Q: The target is a DinB family protein from a Gemmatimonadota bacterium: MLPTLLHHLIWADLRTASALDSIAEPPAELLRTWGHLLAAEATWLARLAGREPEVPIWPTLDREACRALMVRNHDELRRWAAAPSADLDATVAYANSRGTRFENRVSDILHHVAMHGMYHRGQVAQEVRRLGGEPVSTDLIFYLREQ

The starting design is a 66-residue minibinder: SDEILKEIKELIAEAEALYKSGKFTKEDYDYFKENLAYFANTPLTAETMEAFEALLDLFKEVVKSN

The predicted pose of the binder on its target:
Amino acid sequence: MLPTLLHHLIWADLRTASALDSIAEPPAELLRTWGHLLAAEATWLARLAGREPEVPIWPTLDREACRALMVRNHDELRRWAAAPSADLDATVAYANSRGTRFENRVSDILHHVAMHGMYHRGQVAQEVRRLGGEPVSTDLIFYLREQ
Amino acid sequence: SDEILKEIKELIAEAEALYKSGKFTKEDYDYFKENLAYFANTPLTAETMEAFEALLDLFKEVVKSN
């Protein structure tokens, strides 16, 4: 199940980026929402790797910077989708922005990342539709039908 | 630059050949085709080059896996 959700995430992000590209001059708030989705992915990936996040959770990114961050996130997410069960069942320790320490299973963090992405892709699609662009559906069932 | 654009065109052709030969899934082909097309139409910056290099690394890893 988890590898399928990660591959869905990658597919859905690409479709969302394409939908956002249909807006010639996206409002700053739309880019802020899209940038947040990607920054949250990057933040959790950094924690999974024992690295400090290199991007603020609510960054100010233009379209090119969002594309770059997306591709870097996807490279790491594909590695996790191919990871052995032992690596997915392991725990990782990290600190939140307030310095509070947590421990979670890798698989639980990756499920959270997939679910969080679904939430914000819905916000992006709604705004693209409001702006007269070409919204896309990123529902899991549509991804599965394309397999 | 023109050299990077030529490389992008060659990579798109390679991805298509890998798909037609069954070495790439449709999902792999669509992912690389879309991102390569994006970079073909985007001005070169430090961030654009960094992202393009990440895409190349991923491309090589997917080819090696298949």

How does it sit?

A: Its second and third helices lie against a mostly helical surface. On helix 2, Tyr31 nestles against target Ile10, Leu14 and His74, while Glu27, Asp28 and Asn35 make polar links to target Tyr143, Arg78 and Arg67, respectively. Helix 3 runs along the target from Ala65 to Arg78. All structures and binding effects here are computed, and none has been tested experimentally.

Q: The first round changes binder leucine 58 to lysine and valine 62 to leucine, both in helix 3. What happens?

A: The pair ranks lower. Leu58 rests against target Asp75 and Arg78, and Val62 grazes that arginine, but the variant has no reliable placement. Charge or bulk near Arg78 could be responsible; the edits cannot be separated.

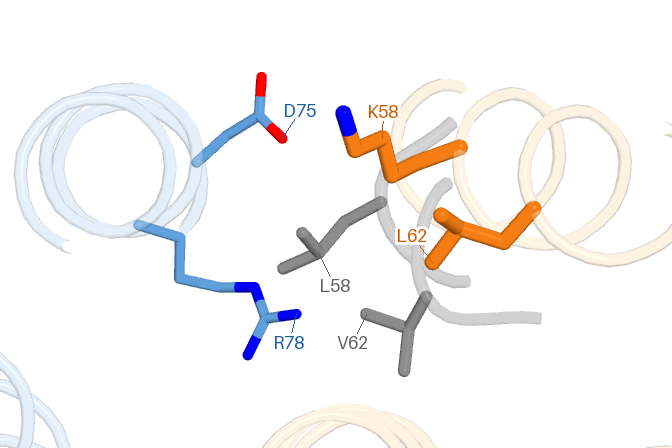
Leucine 58 to lysine and valine 62 to leucine near target Asp75 and Arg78, with old side chains gray, new ones orange and target residues blue. Throughout, dashed lines are the polar contacts of just the one model drawn; some don't hold up in repeat predictions, and the text doesn't count them.

Q: And aspartate 28 to glutamate, in helix 2?

A: It is predicted to bind worse. Asp28 forms a salt bridge with target Arg78. Glutamate keeps the charge and adds length, yet the binder's position becomes uncertain.

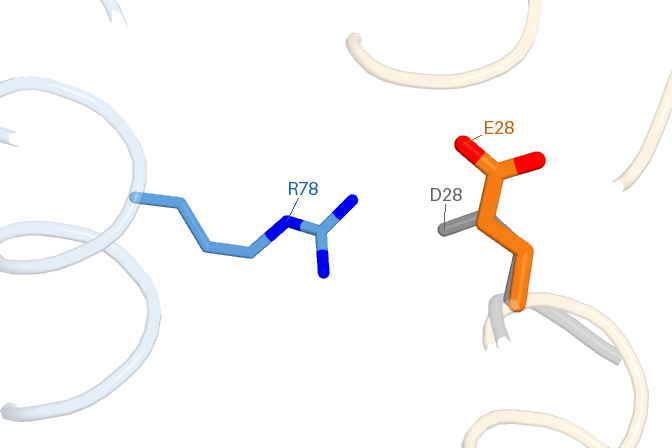
Aspartate 28 to glutamate, overlaid on the parent's pose, with target Arg78.

Q: What about glutamate 47 to methionine, early in helix 3?

A: The modelled interface deteriorates. Glu47 touches target Ala65, and with methionine no dependable pose emerges. Removing the charge while keeping a long side chain does not appear to help.

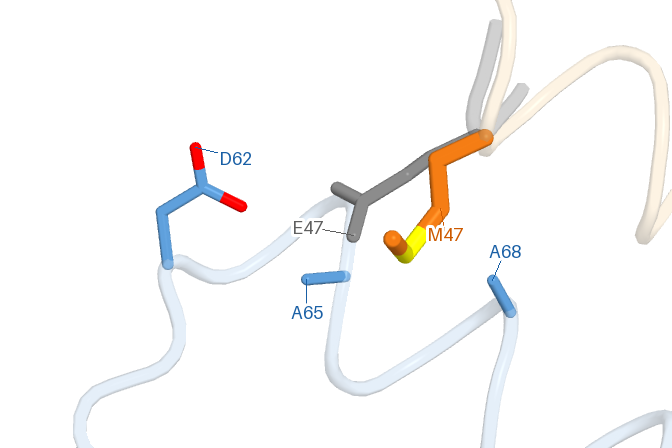
Glutamate 47 to methionine, with target Asp62, Ala65 and Ala68.

Q: One helical turn along, glutamate 50 to lysine?

A: This ranks lower than the parent. Glu50 only brushes target Arg72, but lysine would bring like charges together, which may explain why the variant finds no settled position.

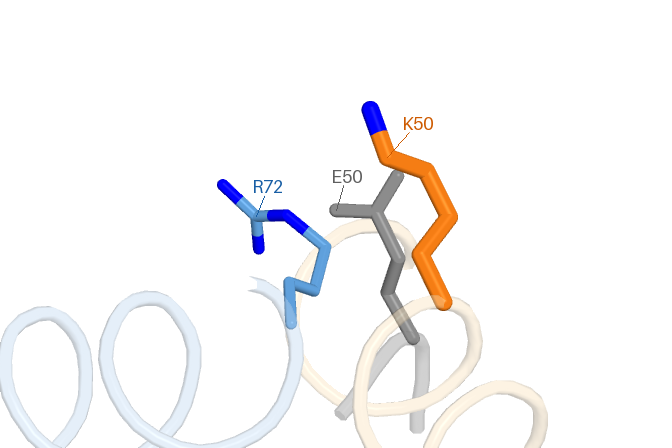
Glutamate 50 to lysine, beside target Arg72.

Q: How does tyrosine 38 to glutamine fare, late in helix 2?

A: It is predicted to bind more weakly. Tyr38 lies against target Arg67, and the glutamine variant cannot be placed with confidence. An aromatic ring offers arginine a broad surface that glutamine probably cannot match.

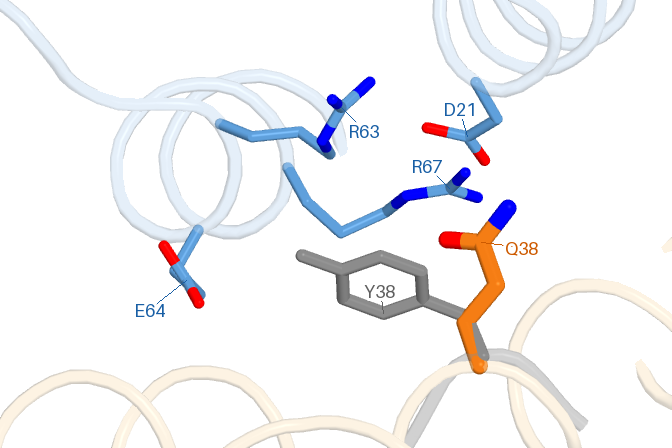
Tyrosine 38 to glutamine, superimposed on the parent's pose, with target Asp21, Arg63, Glu64 and Arg67.

Q: What does glutamate 47 to serine do?

A: The modelled interface improves greatly, and this becomes the parent. Residue 47 shifts its contact from target Ala65 to Glu64. Binder Tyr38 gains contact with target Asp21 and a hydrogen bond to Glu64, and binder Ala54 meets target Val71. Binder Glu34 loses its hydrogen bond to target Ser18, and binder Leu58 leaves Arg78. Given the methionine result, a short, neutral, polar residue seems to let the binder settle beside this acidic patch.

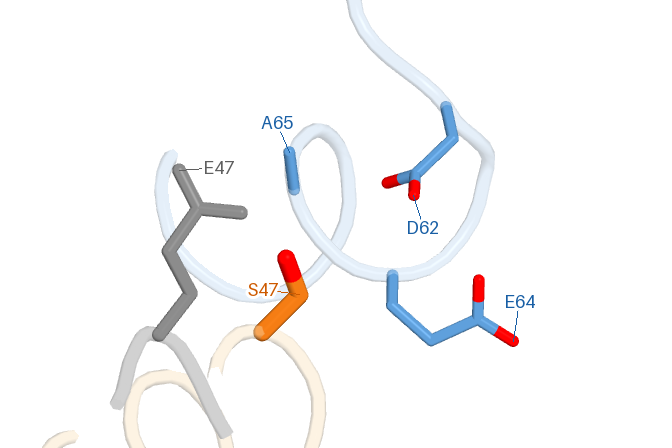
Glutamate 47 to serine, with target Asp62, Glu64 and Ala65.

Q: With Ser47 in place, what about aspartate 28 to glutamate?

A: It ranks lower. The salt bridge to target Arg78 survives, and binder Glu34 regains its hydrogen bond to target Ser18, so the contacts leave the drop unexplained.

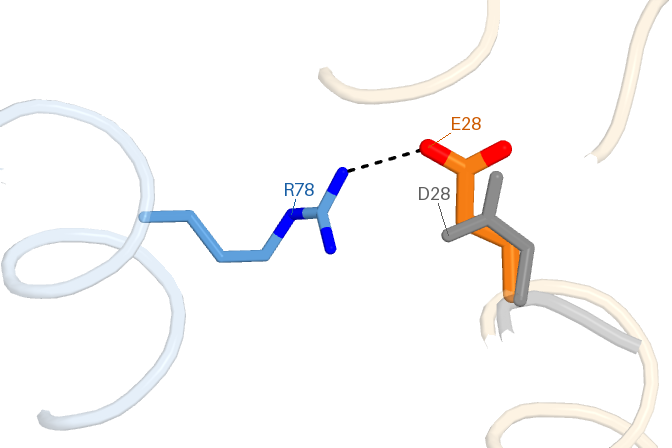
Aspartate 28 to glutamate, beside target Arg78.

Q: Tyrosine 38 to glutamate?

A: That is predicted to destabilize the complex severely. Tyr38 touches target Asp21, Arg63 and Arg67 and hydrogen-bonds to Glu64; the variant has no trustworthy pose. Losing the ring is a likely cause, perhaps compounded by placing an acid among acids.

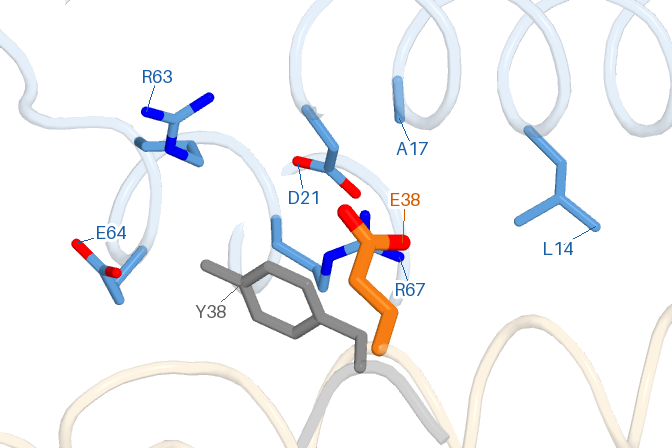
Tyrosine 38 to glutamate, laid over the parent's pose, with target Asp21, Arg63, Glu64 and Arg67.

Q: The next round combines glutamate 27 to threonine with asparagine 35 to phenylalanine, both in helix 2. The result?

A: The design ranks far lower. In the parent, Glu27 hydrogen-bonds to target Tyr143 and Asn35 to target Arg67. Threonine is shorter and phenylalanine lacks a polar group, so either could account for the variant's uncertain placement.

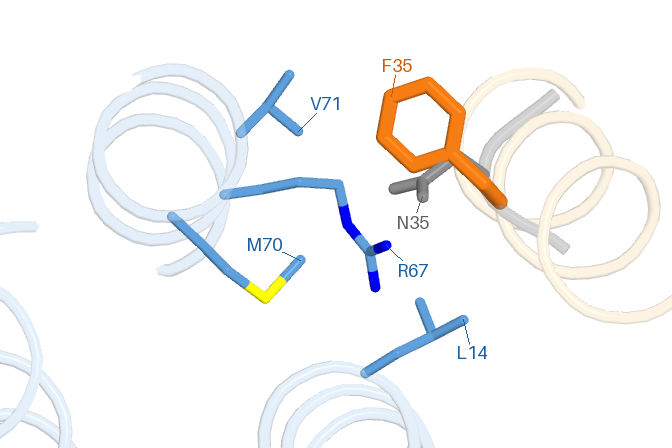
Asparagine 35 to phenylalanine, overlaid on the parent's pose, with target Leu14, Arg67, Met70 and Val71.

Q: And glutamate 34 to alanine, in the middle of that helix?

A: The ranking is essentially unchanged, so the parent stays. Alanine touches target Leu14 just as glutamate does, and binder Val62 gains contact with target Arg78. The carboxylate at 34 appears dispensable.

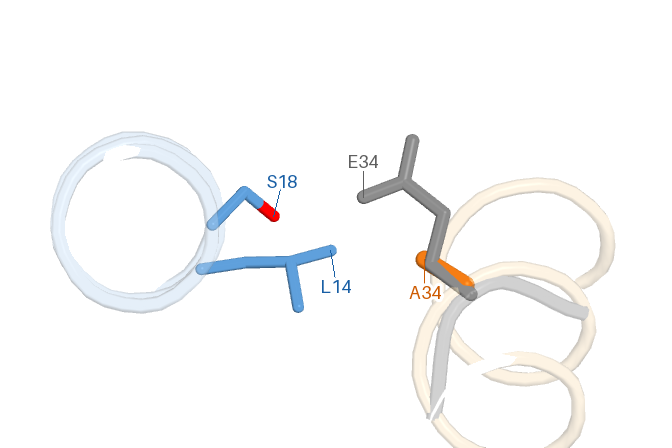
Glutamate 34 to alanine, with target Leu14 and Ser18.

Q: Near the end of helix 3, what does glutamate 61 to serine give?

A: It is predicted to bind more tightly and is carried forward. Glu61 has no persistent partner on the target, whereas Ser61 hydrogen-bonds to target Asp75. A hydroxyl can donate to that carboxylate, which another acid would tend to repel.

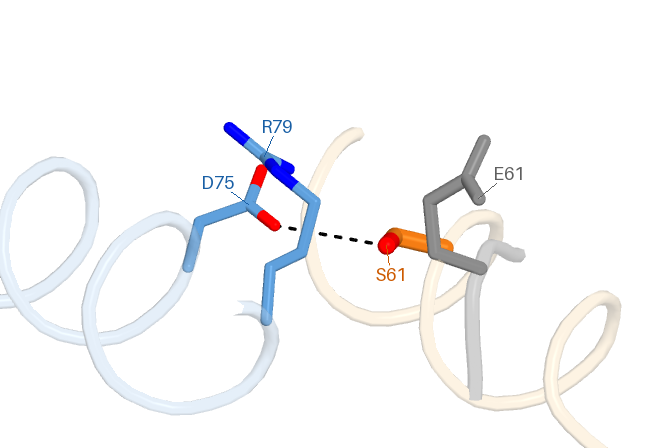
Glutamate 61 to serine, with target Asp75 and Arg79.

Q: How about glutamate 27 to isoleucine?

A: The modelled interface deteriorates. Isoleucine still touches target Tyr143 and adds Trp11, but cannot keep the hydrogen bond to the tyrosine. Binder Tyr38 and Ser61 also lose their hydrogen bonds to target Glu64 and Asp75, and binder Leu58 leaves target Val71. The polar link at 27 may help align the whole binder.

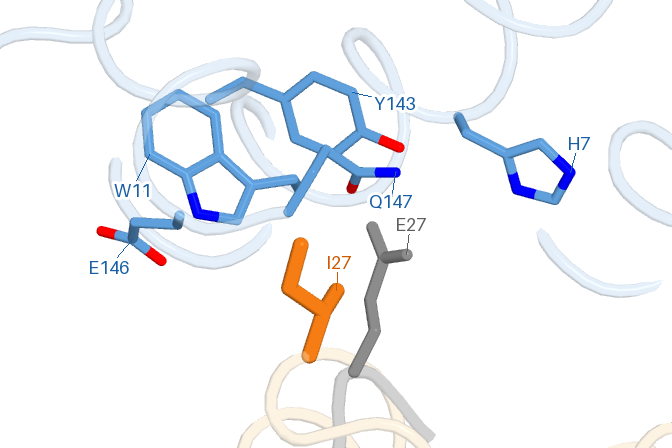
Glutamate 27 to isoleucine, with target His7, Trp11, Tyr143 and Gln147.

Q: Tyrosine 38 to isoleucine?

A: It is predicted to bind much worse. Tyr38 contacts target Asp21, Glu64 and Arg67, hydrogen-bonding to Glu64, while isoleucine leaves the pose unresolved. With amide, acidic and aliphatic replacements all ranking lower, the site seems to favor tyrosine's flat ring and hydroxyl.

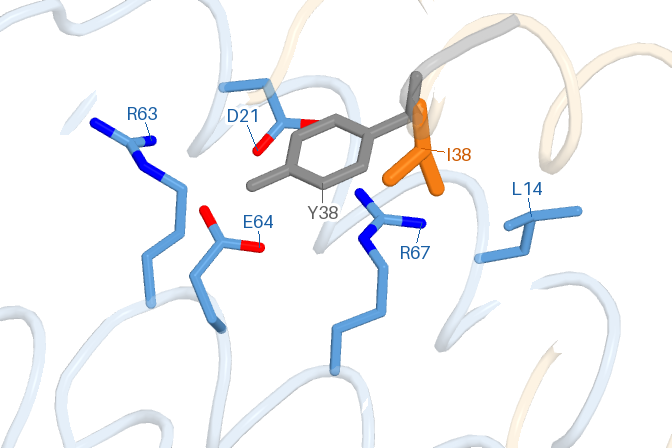
Tyrosine 38 to isoleucine, superimposed on the parent's pose, with target Asp21, Glu64 and Arg67.

Q: What comes of threonine 48 to alanine together with leucine 58 to alanine, both in helix 3?

A: The pair is predicted to stabilize the complex substantially and becomes the parent. Ala48 sits against target Glu64, which threonine only skims. Ala58 keeps leucine's contact with target Asp75 but gives up Val71. Binder Tyr31 now reaches target Arg78, and binder Ser47 hydrogen-bonds to target Asp62. Binder Asp28 loses its salt bridge to Arg78, and binder Glu50 its contact with target Ala68. Smaller side chains may let the helix lie closer, though neither edit can be credited alone.

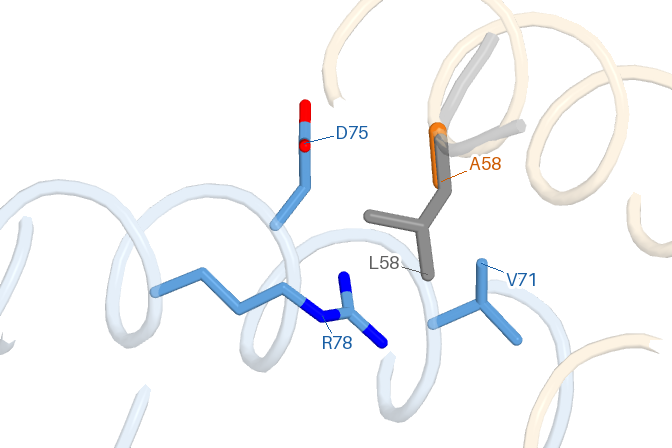
Leucine 58 to alanine, with target Val71, Asp75 and Arg78.

Q: Next, glutamate 27 to phenylalanine with aspartate 57 to asparagine?

A: This ranks lower. Phe27 touches target His7, Ile10 and Tyr143 but forfeits glutamate's hydrogen bonds to Tyr143 and Gln147. Residue 57, in helix 3, has no lasting target contact in either form. The contacts of binder Asp28 with target Arg78 and binder Glu50 with target Ala68 return, while binder Tyr31 leaves Arg78. The lost hydrogen bonds are a plausible cause, but the edits come together.

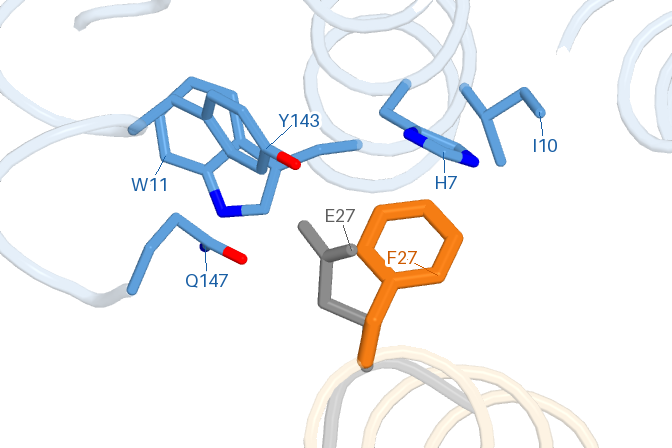
Glutamate 27 to phenylalanine, with target His7, Ile10, Tyr143 and Gln147.

Q: And asparagine 35 to lysine?

A: It is predicted to bind far more weakly. Asn35 hydrogen-bonds to target Arg67, and the lysine variant has no credible placement. Like phenylalanine, lysine is larger and cannot accept that bond; its positive charge may also repel the arginine.

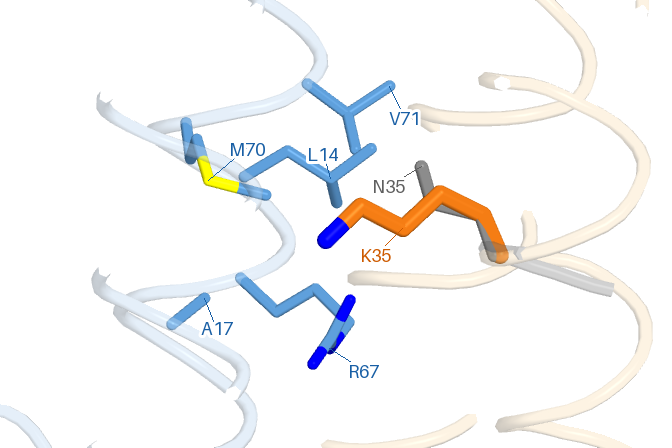
Asparagine 35 to lysine, laid over the parent's pose, with target Leu14, Arg67, Met70 and Val71.

Q: What about tyrosine 31 to valine with alanine 48 to lysine?

A: The modelled interface deteriorates sharply. Tyr31 contacts target Ile10, Leu14, His74 and Arg78 and hydrogen-bonds to His74, while Ala48 rests on target Glu64. The variant's position is indeterminate. Valine could leave a cavity or lysine could crowd a close approach, and this round cannot distinguish them.

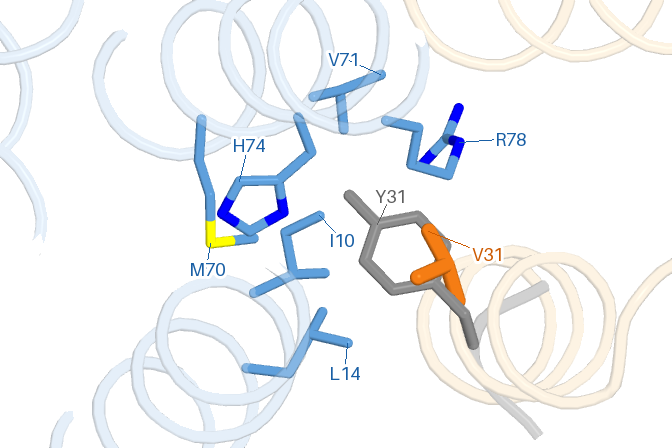
Tyrosine 31 to valine, with target Ile10, Leu14, His74 and Arg78.

Q: How does glutamate 27 to phenylalanine fare alongside lysine 60 to asparagine?

A: The combination is predicted to bind worse. Phe27 again trades hydrogen bonds to target Tyr143 and Gln147 for nonpolar contact with His7, Ile10 and Tyr143. Target Arg78 regains binder Asp28 and loses binder Tyr31. Neither residue at 60, in helix 3, steadily touches the target. The repeated pattern points toward position 27, although phenylalanine is never tried alone.

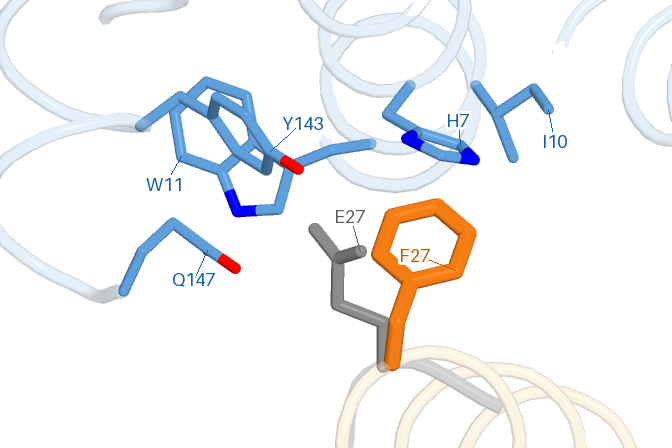
Glutamate 27 to phenylalanine, near target His7, Ile10, Trp11, Tyr143 and Gln147.

Q: Tyrosine 31 to tryptophan?

A: It ranks lower. Tryptophan keeps target Ile10, Arg78 and the hydrogen bond to His74, and adds Val71 and Asp75, but loses Leu14. Binder Glu27 moves from target Tyr143 to His7, binder Tyr38 leaves target Asp21, and binder Asp28 regains its salt bridge to Arg78. The larger ring seems to nudge helix 2 away from its other partners.

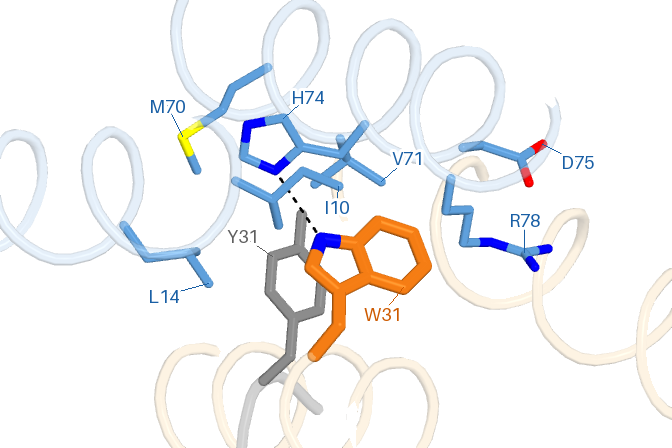
Tyrosine 31 to tryptophan, with target Ile10, Leu14, Val71, His74, Asp75 and Arg78.

Q: Which design is best overall?

A: The one carrying glutamate 47 to serine, threonine 48 to alanine, leucine 58 to alanine and glutamate 61 to serine. It ranks far higher than the start, and its interface is predicted with confidence.

Its sequence is: SDEILKEIKELIAEAEALYKSGKFTKEDYDYFKENLAYFANTPLTASAMEAFEALLDAFKSVVKSN

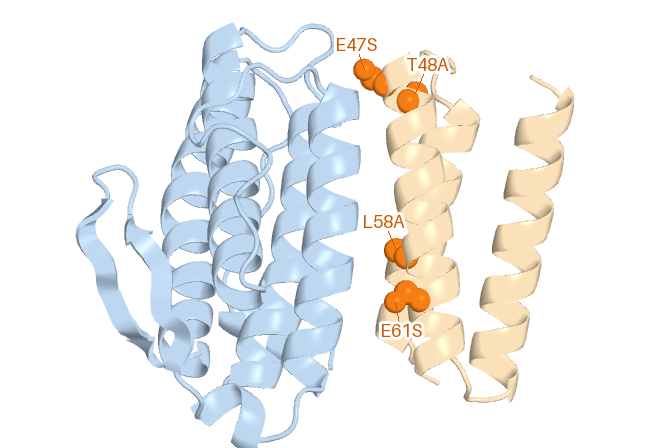
The final complex, with the target pale blue, the binder pale orange and the side chains that differ from the start as orange spheres.

Q: What does this target want from a binder?

A: On binder helix 2, the predictions favor Tyr31 against target Ile10, Leu14, His74 and Arg78, and Tyr38 among target Asp21, Glu64 and Arg67. They also favor hydrogen-bond acceptors: binder Glu27 for target Tyr143 and Gln147, and binder Asn35 for target Arg67. Position 34 tolerates alanine, and the best design does without the salt bridge from Asp28.

On helix 3, they favor small side chains. Serines at 47 and 61 hydrogen-bond to target Asp62 and Asp75, and alanines at 48 and 58, supported only as a pair, meet target Glu64 and Asp75. Binder Ala51, Ala54 and Leu55 cover target Ala68 and Val71, though they are never varied.

The predictions argue against long side chains at 47, glutamate at 28 or 61, lysine at 35 or 50 near the target's arginines, and hydrophobic residues at 27. They also discourage losing the ring at 38 or enlarging the one at 31.